The surface this nanobody covered was mostly β-strand, with exposed leucines, valines and alanines among polar and charged side chains, and a short loop carrying an arginine. It belongs to an Actinomycetaceae protein containing the N-terminal domain of the ATP synthase F1 delta/epsilon subunit.

The target sequence: MLDVNVVSRTESIWSGTASLVAAPSIDGEIGILPGRQPLLAAMARGTVRVKNGDSLVKEVKVLRGLISVDSDMVTILIDELDKN

The starting nanobody: QVQLVESGGGLVRPGGSLRLSCAASGSDFEFHLMGWYRQAPGKQRELVARIPLYPTPNYADSVKGRFTISRDNAKNAVYLQMNSLKPEDTAVYYCNAYYLDDGIYEYWGQGTQVTVSS

Modelled complex:
């Protein structure tokens, strides 16, 4: 199981465990499963989806941010910028 | 120029405690993510703990309950309180930080040695 933190500059948006995190990176959509090699990437505009099995647990729209994965710890930092 | 400088390493007996500090200089911004990594001789560097700007820390399983990460955003500093130290914790400990601007900027300290031995 992944340990997931979704945070902004000012609050924790969601935290918990997940079987899959899908994120919009600048190089395309990435899917993160347990056992993923370390990853650091800038996020592009899109939607982060956190799943347990087939169940969507959390969905967050992102304009920009970063995703850092290491040792099944997933940190999704959402930079709160222009909603336009 | 941004520099991260670690301090607080040393030699300690098993069961002892150390507090590591890492202070940034040359930055007028807050880091999005700060953390501690460690590297023992002949091993790959591994994540110990990380803490975002809004402080929801994560820990490696091997240190949970023994180590506590914290940060002082006004000082751009991050700390690692290490309790109940074991010989397996012997490593060079590196401070690390990320800043997101037009890309991701990654910063590393020079490391501080922690040795846990009888």
């Amino acid at each position: 199981m992944l340990d997931v933190n979704v945070v902004s500059r000012t609050e924790s948006i969601w935290s918990g465990t997940a079987s899959l995190v899908a994120a919009p990176s600048i190089d395309g959509e990435i899917g993160i499963l347990p056992g993923r090699q370390p990853l650091l990437a800038a996020m592009a505009r899109g939607t982060v989806r956190v799943k347990n099995g087939d169940s969507l647990v959390k969905e967050v729209k992102v304009l920009r941010g970063l995703i850092s994965v290491d040792s099944d710890m997933v940190t999704i930092l959402i930079d709160e910028l222009d909603k336009n | 120029q941004v520099q991260l400088v670690e301090s607080g390493g040393g030699l300690v007996r098993p069961g002892g405690s150390l507090r590591l500090s890492c202070a940034a200089s040359g930055s007028d911004f807050e880091f999005h993510l700060m953390g501690w990594y460690r590297q023992a001789p002949g091993k790959q560097r591994e994540l110990v703990a990380r803490i975002p700007l809004y402080p929801t820390p994560n820990y490696a399983d091997s240190v949970k309950g023994r180590f506590t990460i914290s940060r002082d955003n006004a000082k751009n500093a991050v700390y690692l309180q290490m309790n109940s130290l074991k010989p397996e914790d012997t490593a060079v400990y590196y401070c690390n930080a990320y800043y997101l601007d037009d890309g991701i900027y990654e910063y590393w300290g020079q490391g501080t040695q922690v040795t846990v031995s009888s």

Numbering runs sequentially along each chain and follows no antibody scheme. Every structure and effect on binding here was a computational prediction, and none was measured.

The first round changed the binder's Ile104 to Phe, which was predicted to hinder binding severely. From CDR3, the isoleucine had rested against the target's Leu40, Ala41, Ala42 and Leu66. Phenylalanine kept the leucines but lost both alanines, suggesting that a broad, rigid ring fitted this patch poorly. Isoleucine stayed.

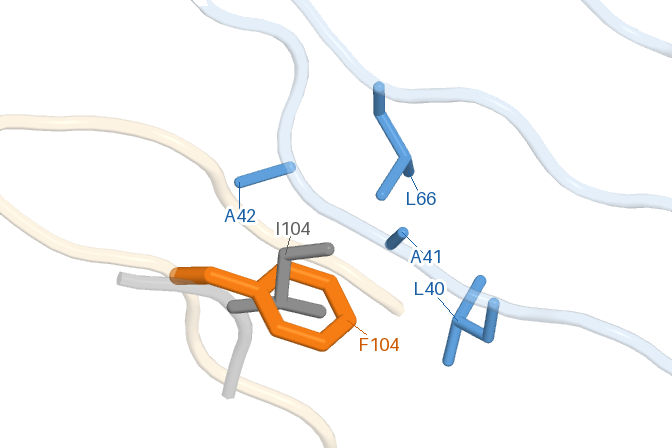
Ile104 to Phe, with the old side chain gray, the new one orange, and target Leu40, Ala41, Ala42 and Leu66 blue. The close-ups each come from a single predicted structure, whose polar contacts are dashed; the text follows the consensus of the predictions, so the two can differ.

Changing Asp101 to Leu, also in CDR3, was computed to be roughly affinity-neutral. Both residues hydrogen-bonded to the target's Arg64 through their backbone, which probably explains why the side chain mattered so little. The change was not kept.

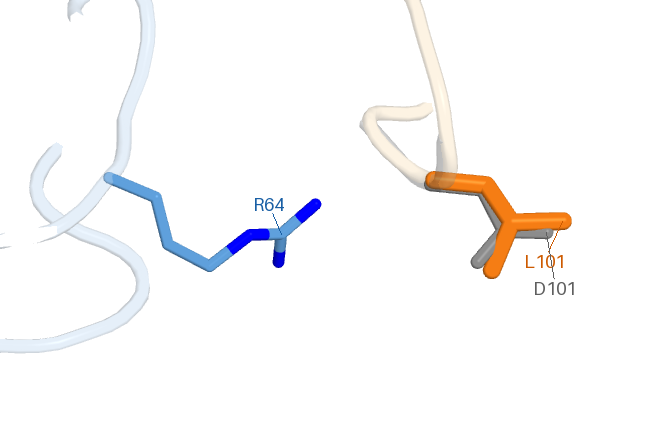
Asp101 to Leu beside target Arg64.

With Tyr59 to Phe, Tyr98 to Ile and Ile104 to Lys together, the nanobody was expected to bind far more weakly than the starting design. CDR2's Tyr59 had only grazed the target's Met73, while both CDR3 residues had touched its Leu40. The variant could not be placed reliably, so there were no new contacts to read. I suspected the lysine's charge on a hydrophobic patch, but the round did not isolate it.

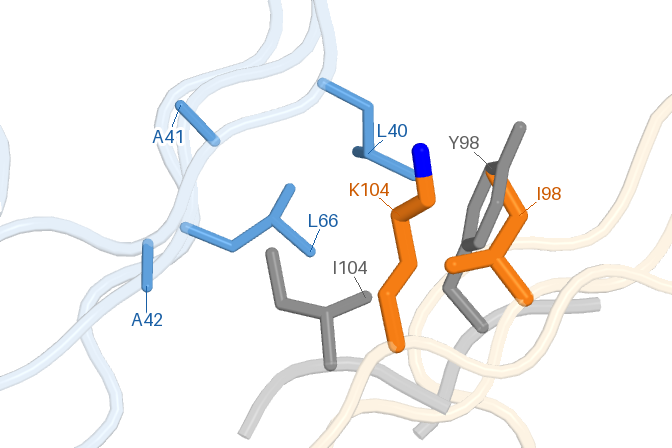
Ile104 to Lys and Tyr98 to Ile near target Leu40, Ala41, Ala42 and Leu66.

Had Tyr54 to Phe, Leu100 to Tyr and Ile104 to Ser been adopted, the predicted hold on the target would have been much weaker. The binder's Tyr54 had lain along target Thr10, Glu11 and Ser12, and its Leu100 against target Arg64 and Gly65. Again no trustworthy complex emerged. A small, polar serine may have left the hydrophobic patch uncovered, though the other changes could share the blame.

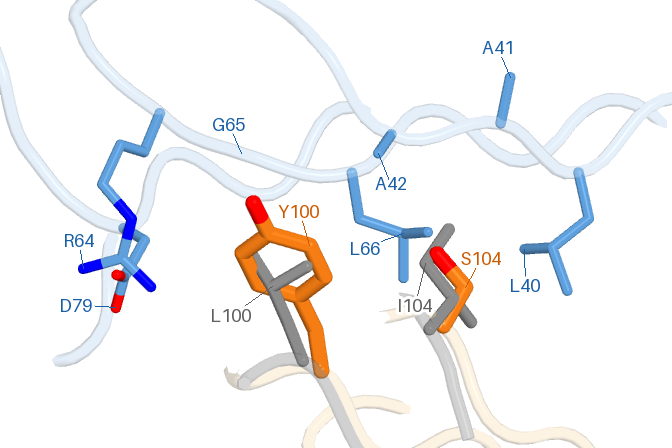
Leu100 to Tyr and Ile104 to Ser, with target residues including Leu40, Ala42, Arg64 and Gly65.

Leu33 to Ile in CDR1, paired with Leu53 to Pro in CDR2, greatly hindered modelled binding. Leu33 had brushed the target's Ser68, Thr75 and Leu77, and Leu53 had leaned on its Arg9. The variant's position on the target was uncertain. Proline and β-branched isoleucine both restrict the backbone, so either might have distorted its loop.

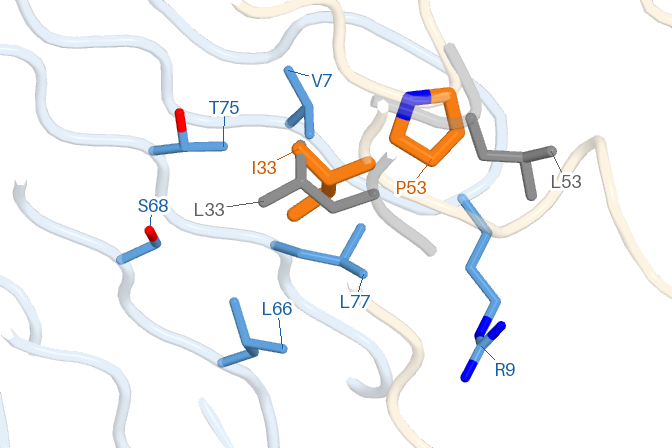
Leu33 to Ile and Leu53 to Pro near target Arg9, Ser68, Thr75 and Leu77.

The combination of Arg50 to Leu, Thr56 to Glu and Tyr59 to Gln, all in CDR2, reduced predicted affinity. Arg50 had hydrogen-bonded to the target's Thr75 and to both the backbone and side chain of its Ser68, bonds a leucine side chain cannot make. Glu56 lay against target Ser12 instead of Val7, Gln59 made no lasting contact, and the binder's Asn58 lost its bond to target Asn5. Losing the arginine's network seemed the likeliest cost.

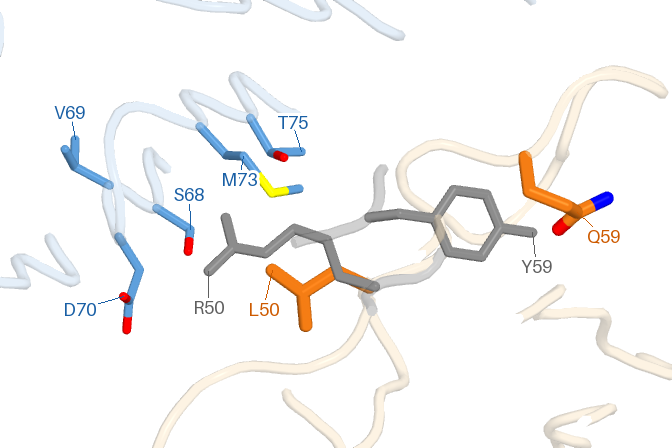
Arg50 to Leu and Tyr59 to Gln near target Ser68, Met73 and Thr75.

A variant with Tyr54 to Val and Thr56 to Val was expected to bind more tightly than the starting design. Val54 still covered the target's Thr10, Glu11 and Ser12, so that contact needed no ring. Val56 left target Val7 to pack against Asn5 and form a backbone hydrogen bond with it, while the binder's Asn58 gave up its own. Valine favors an extended backbone, which may suit a position alongside a target strand. The pair went forward together in the best design so far.

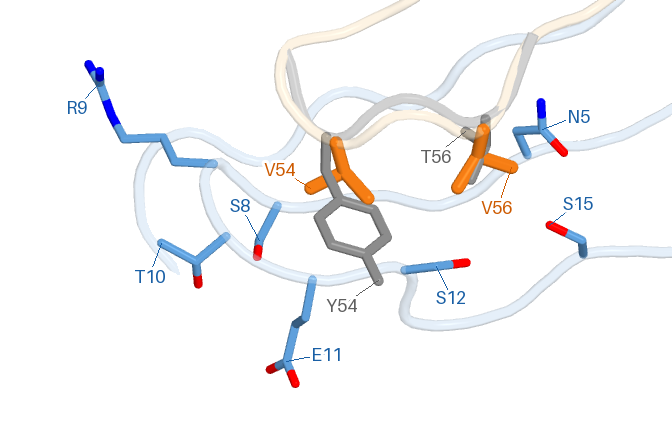
Tyr54 to Val and Thr56 to Val near target Asn5, Thr10, Glu11 and Ser12.

Adding Leu33 to Tyr to that design would have left the target held far more weakly, according to the prediction. Where leucine had made only glancing contact, tyrosine pressed against the target's Leu66, Ser68, Thr75 and Leu77 and hydrogen-bonded to the Thr75 backbone. The binder's Leu100 lost touch with target Asp79, but the contacts hardly explained so large a drop. The ring may have crowded the interface.

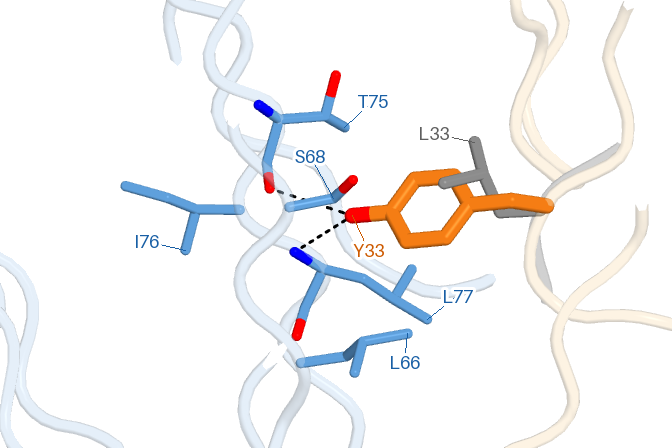
Leu33 to Tyr among target Leu66, Ser68, Thr75 and Leu77.

Next, Leu53 to Ile, Tyr98 to Ile and Ile104 to Val together helped predicted binding. Ile53 eased away from the target's Arg9, Ile98 stayed on its Leu40, and Val104 retained Leu40 and Ala42 while releasing Ala41 and Leu66. Elsewhere, the binder's His32 reached target Leu66, its Glu106 reached Leu40, and its Asn58 regained the bond to Asn5. Smaller CDR3 side chains may have let the surfaces settle together. All three changes were carried forward.

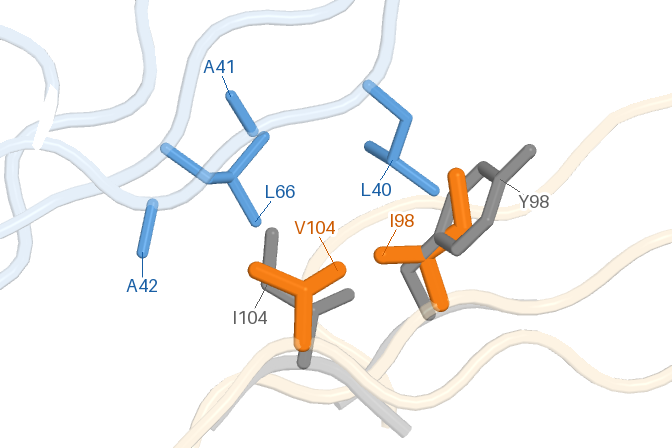
Ile104 to Val and Tyr98 to Ile facing target Leu40, Ala41, Ala42 and Leu66.

Phe29 to Ser in CDR1 was essentially neutral for computed affinity. Neither residue touched the target consistently, so there was presumably little to gain or lose, and phenylalanine remained.

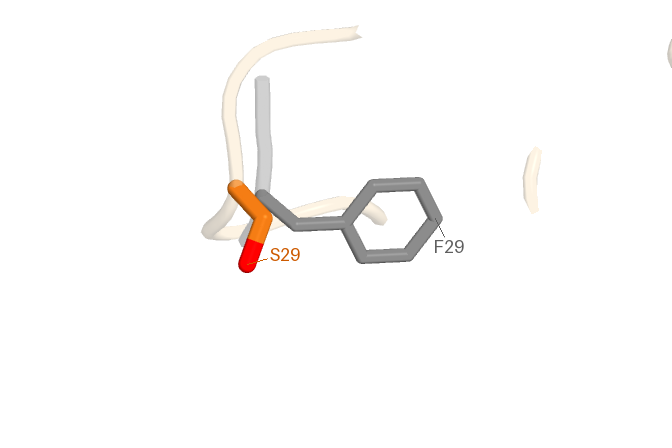
Phe29 to Ser, with no target residue near enough to draw.

The His32 to Ser variant was expected to bind about as tightly as the best design so far. This CDR1 histidine had hydrogen-bonded to the target's Arg9 and Asp79 and packed against its Leu66 and Leu77, whereas serine only skimmed Arg9 and Leu77. The binder's Arg50 also lost part of its network, while its Leu100 picked up target Leu66. The contacts did not explain why these losses cost so little. Serine was not adopted.

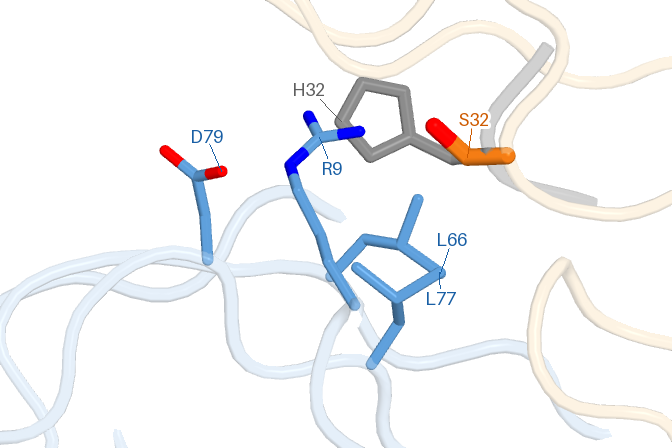
His32 to Ser near target Arg9, Leu66, Leu77 and Asp79.

With His32 to Asp, the target was predicted to be held more tightly. Aspartate formed a salt bridge with the target's Arg9 and stayed against its Leu77. The binder's Ile53 now packed against that same arginine, and the backbone of its Leu100 hydrogen-bonded to it. The negative charge plausibly steadied Arg9 where all three CDRs could reach it. This change was kept.

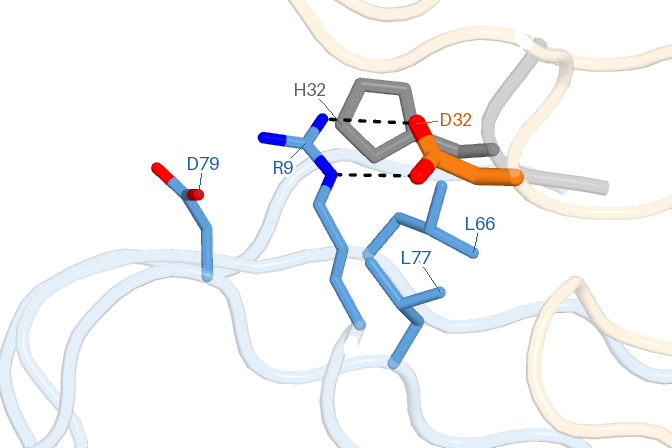
His32 to Asp near target Arg9, Leu66, Leu77 and Asp79.

Changing the binder's Leu100 to Glu hindered modelled binding. Leucine had rested on the target's Gly65 and Asp79. Glutamate preserved the backbone bond to target Arg9 and added a salt bridge to it, but brought its carboxylate close to Asp79. Repulsion may have outweighed a second bridge to an arginine that already had a partner.

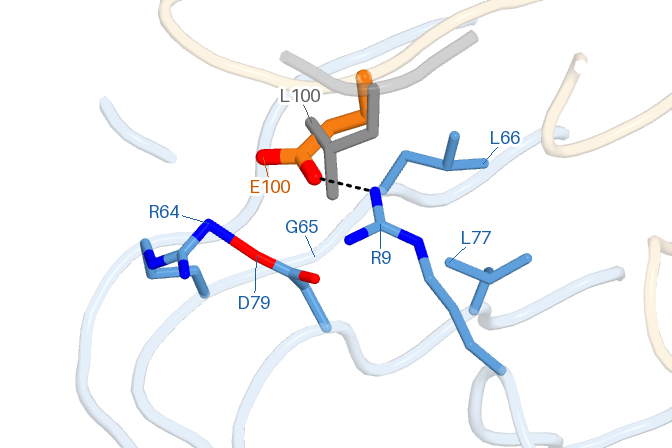
Leu100 to Glu near target Arg9, Gly65, Leu66 and Asp79.

Asp32 to Glu with Arg50 to Ala lowered the computed affinity. The binder's Glu32 maintained the salt bridge to target Arg9, but Ala50 lost the bonds to target Ser68, and neighboring CDR2 residues lost contacts with the target's Asn5 and Ser12. This again pointed to the arginine as an anchor, although it was never changed alone.

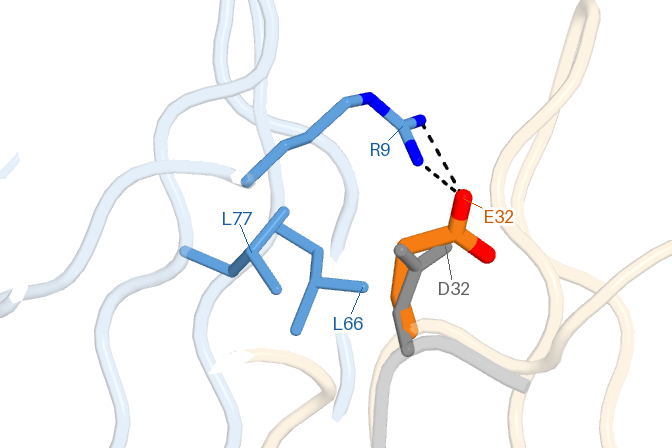
Asp32 to Glu beside target Arg9, Leu66 and Leu77.

A nanobody carrying Pro52 to Arg, Leu100 to Ile and Asp102 to Ser was expected to bind much more weakly than the best design so far. Pro52 had sat on the target's Val7 and Leu100 on its Gly65 and Asp79, while Asp102 had scarcely reached its Arg64. Without a dependable model of the complex, I could only guess that a long, charged arginine was a poor substitute for compact proline against a valine.

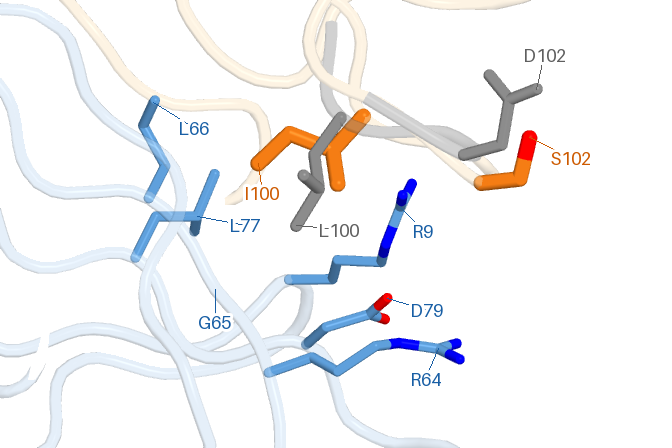
Leu100 to Ile and Asp102 to Ser near target Arg9, Arg64, Gly65 and Asp79.

Adopting Val56 to Pro and Val104 to Asn would have loosened the predicted grip on the target. Pro56 kept the backbone bond to target Asn5 but packed against Ser15 instead. Asn104 made no stable contact, the binder's Ile98 came off target Leu40, and its Arg50 lost some hold on Ser68. A polar amide probably suited the hydrophobic patch badly, though the proline may also have contributed.

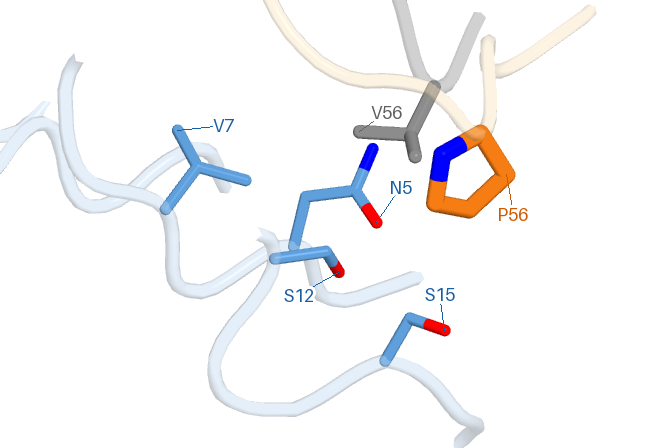
Val56 to Pro near target Asn5, Val7, Ser12 and Ser15.

The best design overall therefore carried His32 to Asp, Leu53 to Ile, Tyr54 to Val, Thr56 to Val, Tyr98 to Ile and Ile104 to Val. Its interface was modelled with confidence, and it was predicted to bind far better than the starting nanobody.

Its sequence: QVQLVESGGGLVRPGGSLRLSCAASGSDFEFDLMGWYRQAPGKQRELVARIPIVPVPNYADSVKGRFTISRDNAKNAVYLQMNSLKPEDTAVYYCNAIYLDDGVYEYWGQGTQVTVSS

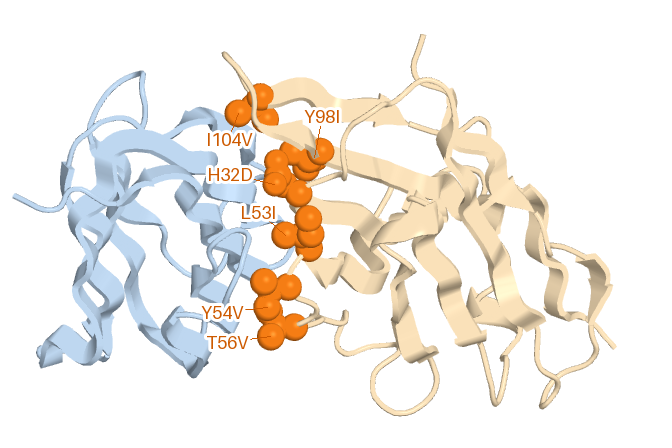
The whole final complex, with the target pale blue, the binder pale orange and the side chains that differ from the start as orange spheres.

Against this target, the predictions favored compact aliphatic side chains at binder positions 98 and 104, over the target's Leu40 patch, and valines at 54 and 56, along its Thr10 to Ser12 loop and Asn5, though these gains came in groups. They favored surrounding the target's Arg9 with an aspartate at 32, an aliphatic residue at 53 and the backbone of Leu100, and keeping the binder's Arg50 bonded to target Ser68. They disfavored tyrosine at 33, phenylalanine at 104 and an acid at 100, next to the target's Asp79. With less certainty, because other changes came alongside, they also argued against polar or charged residues at 104, proline at 53 and arginine at 52.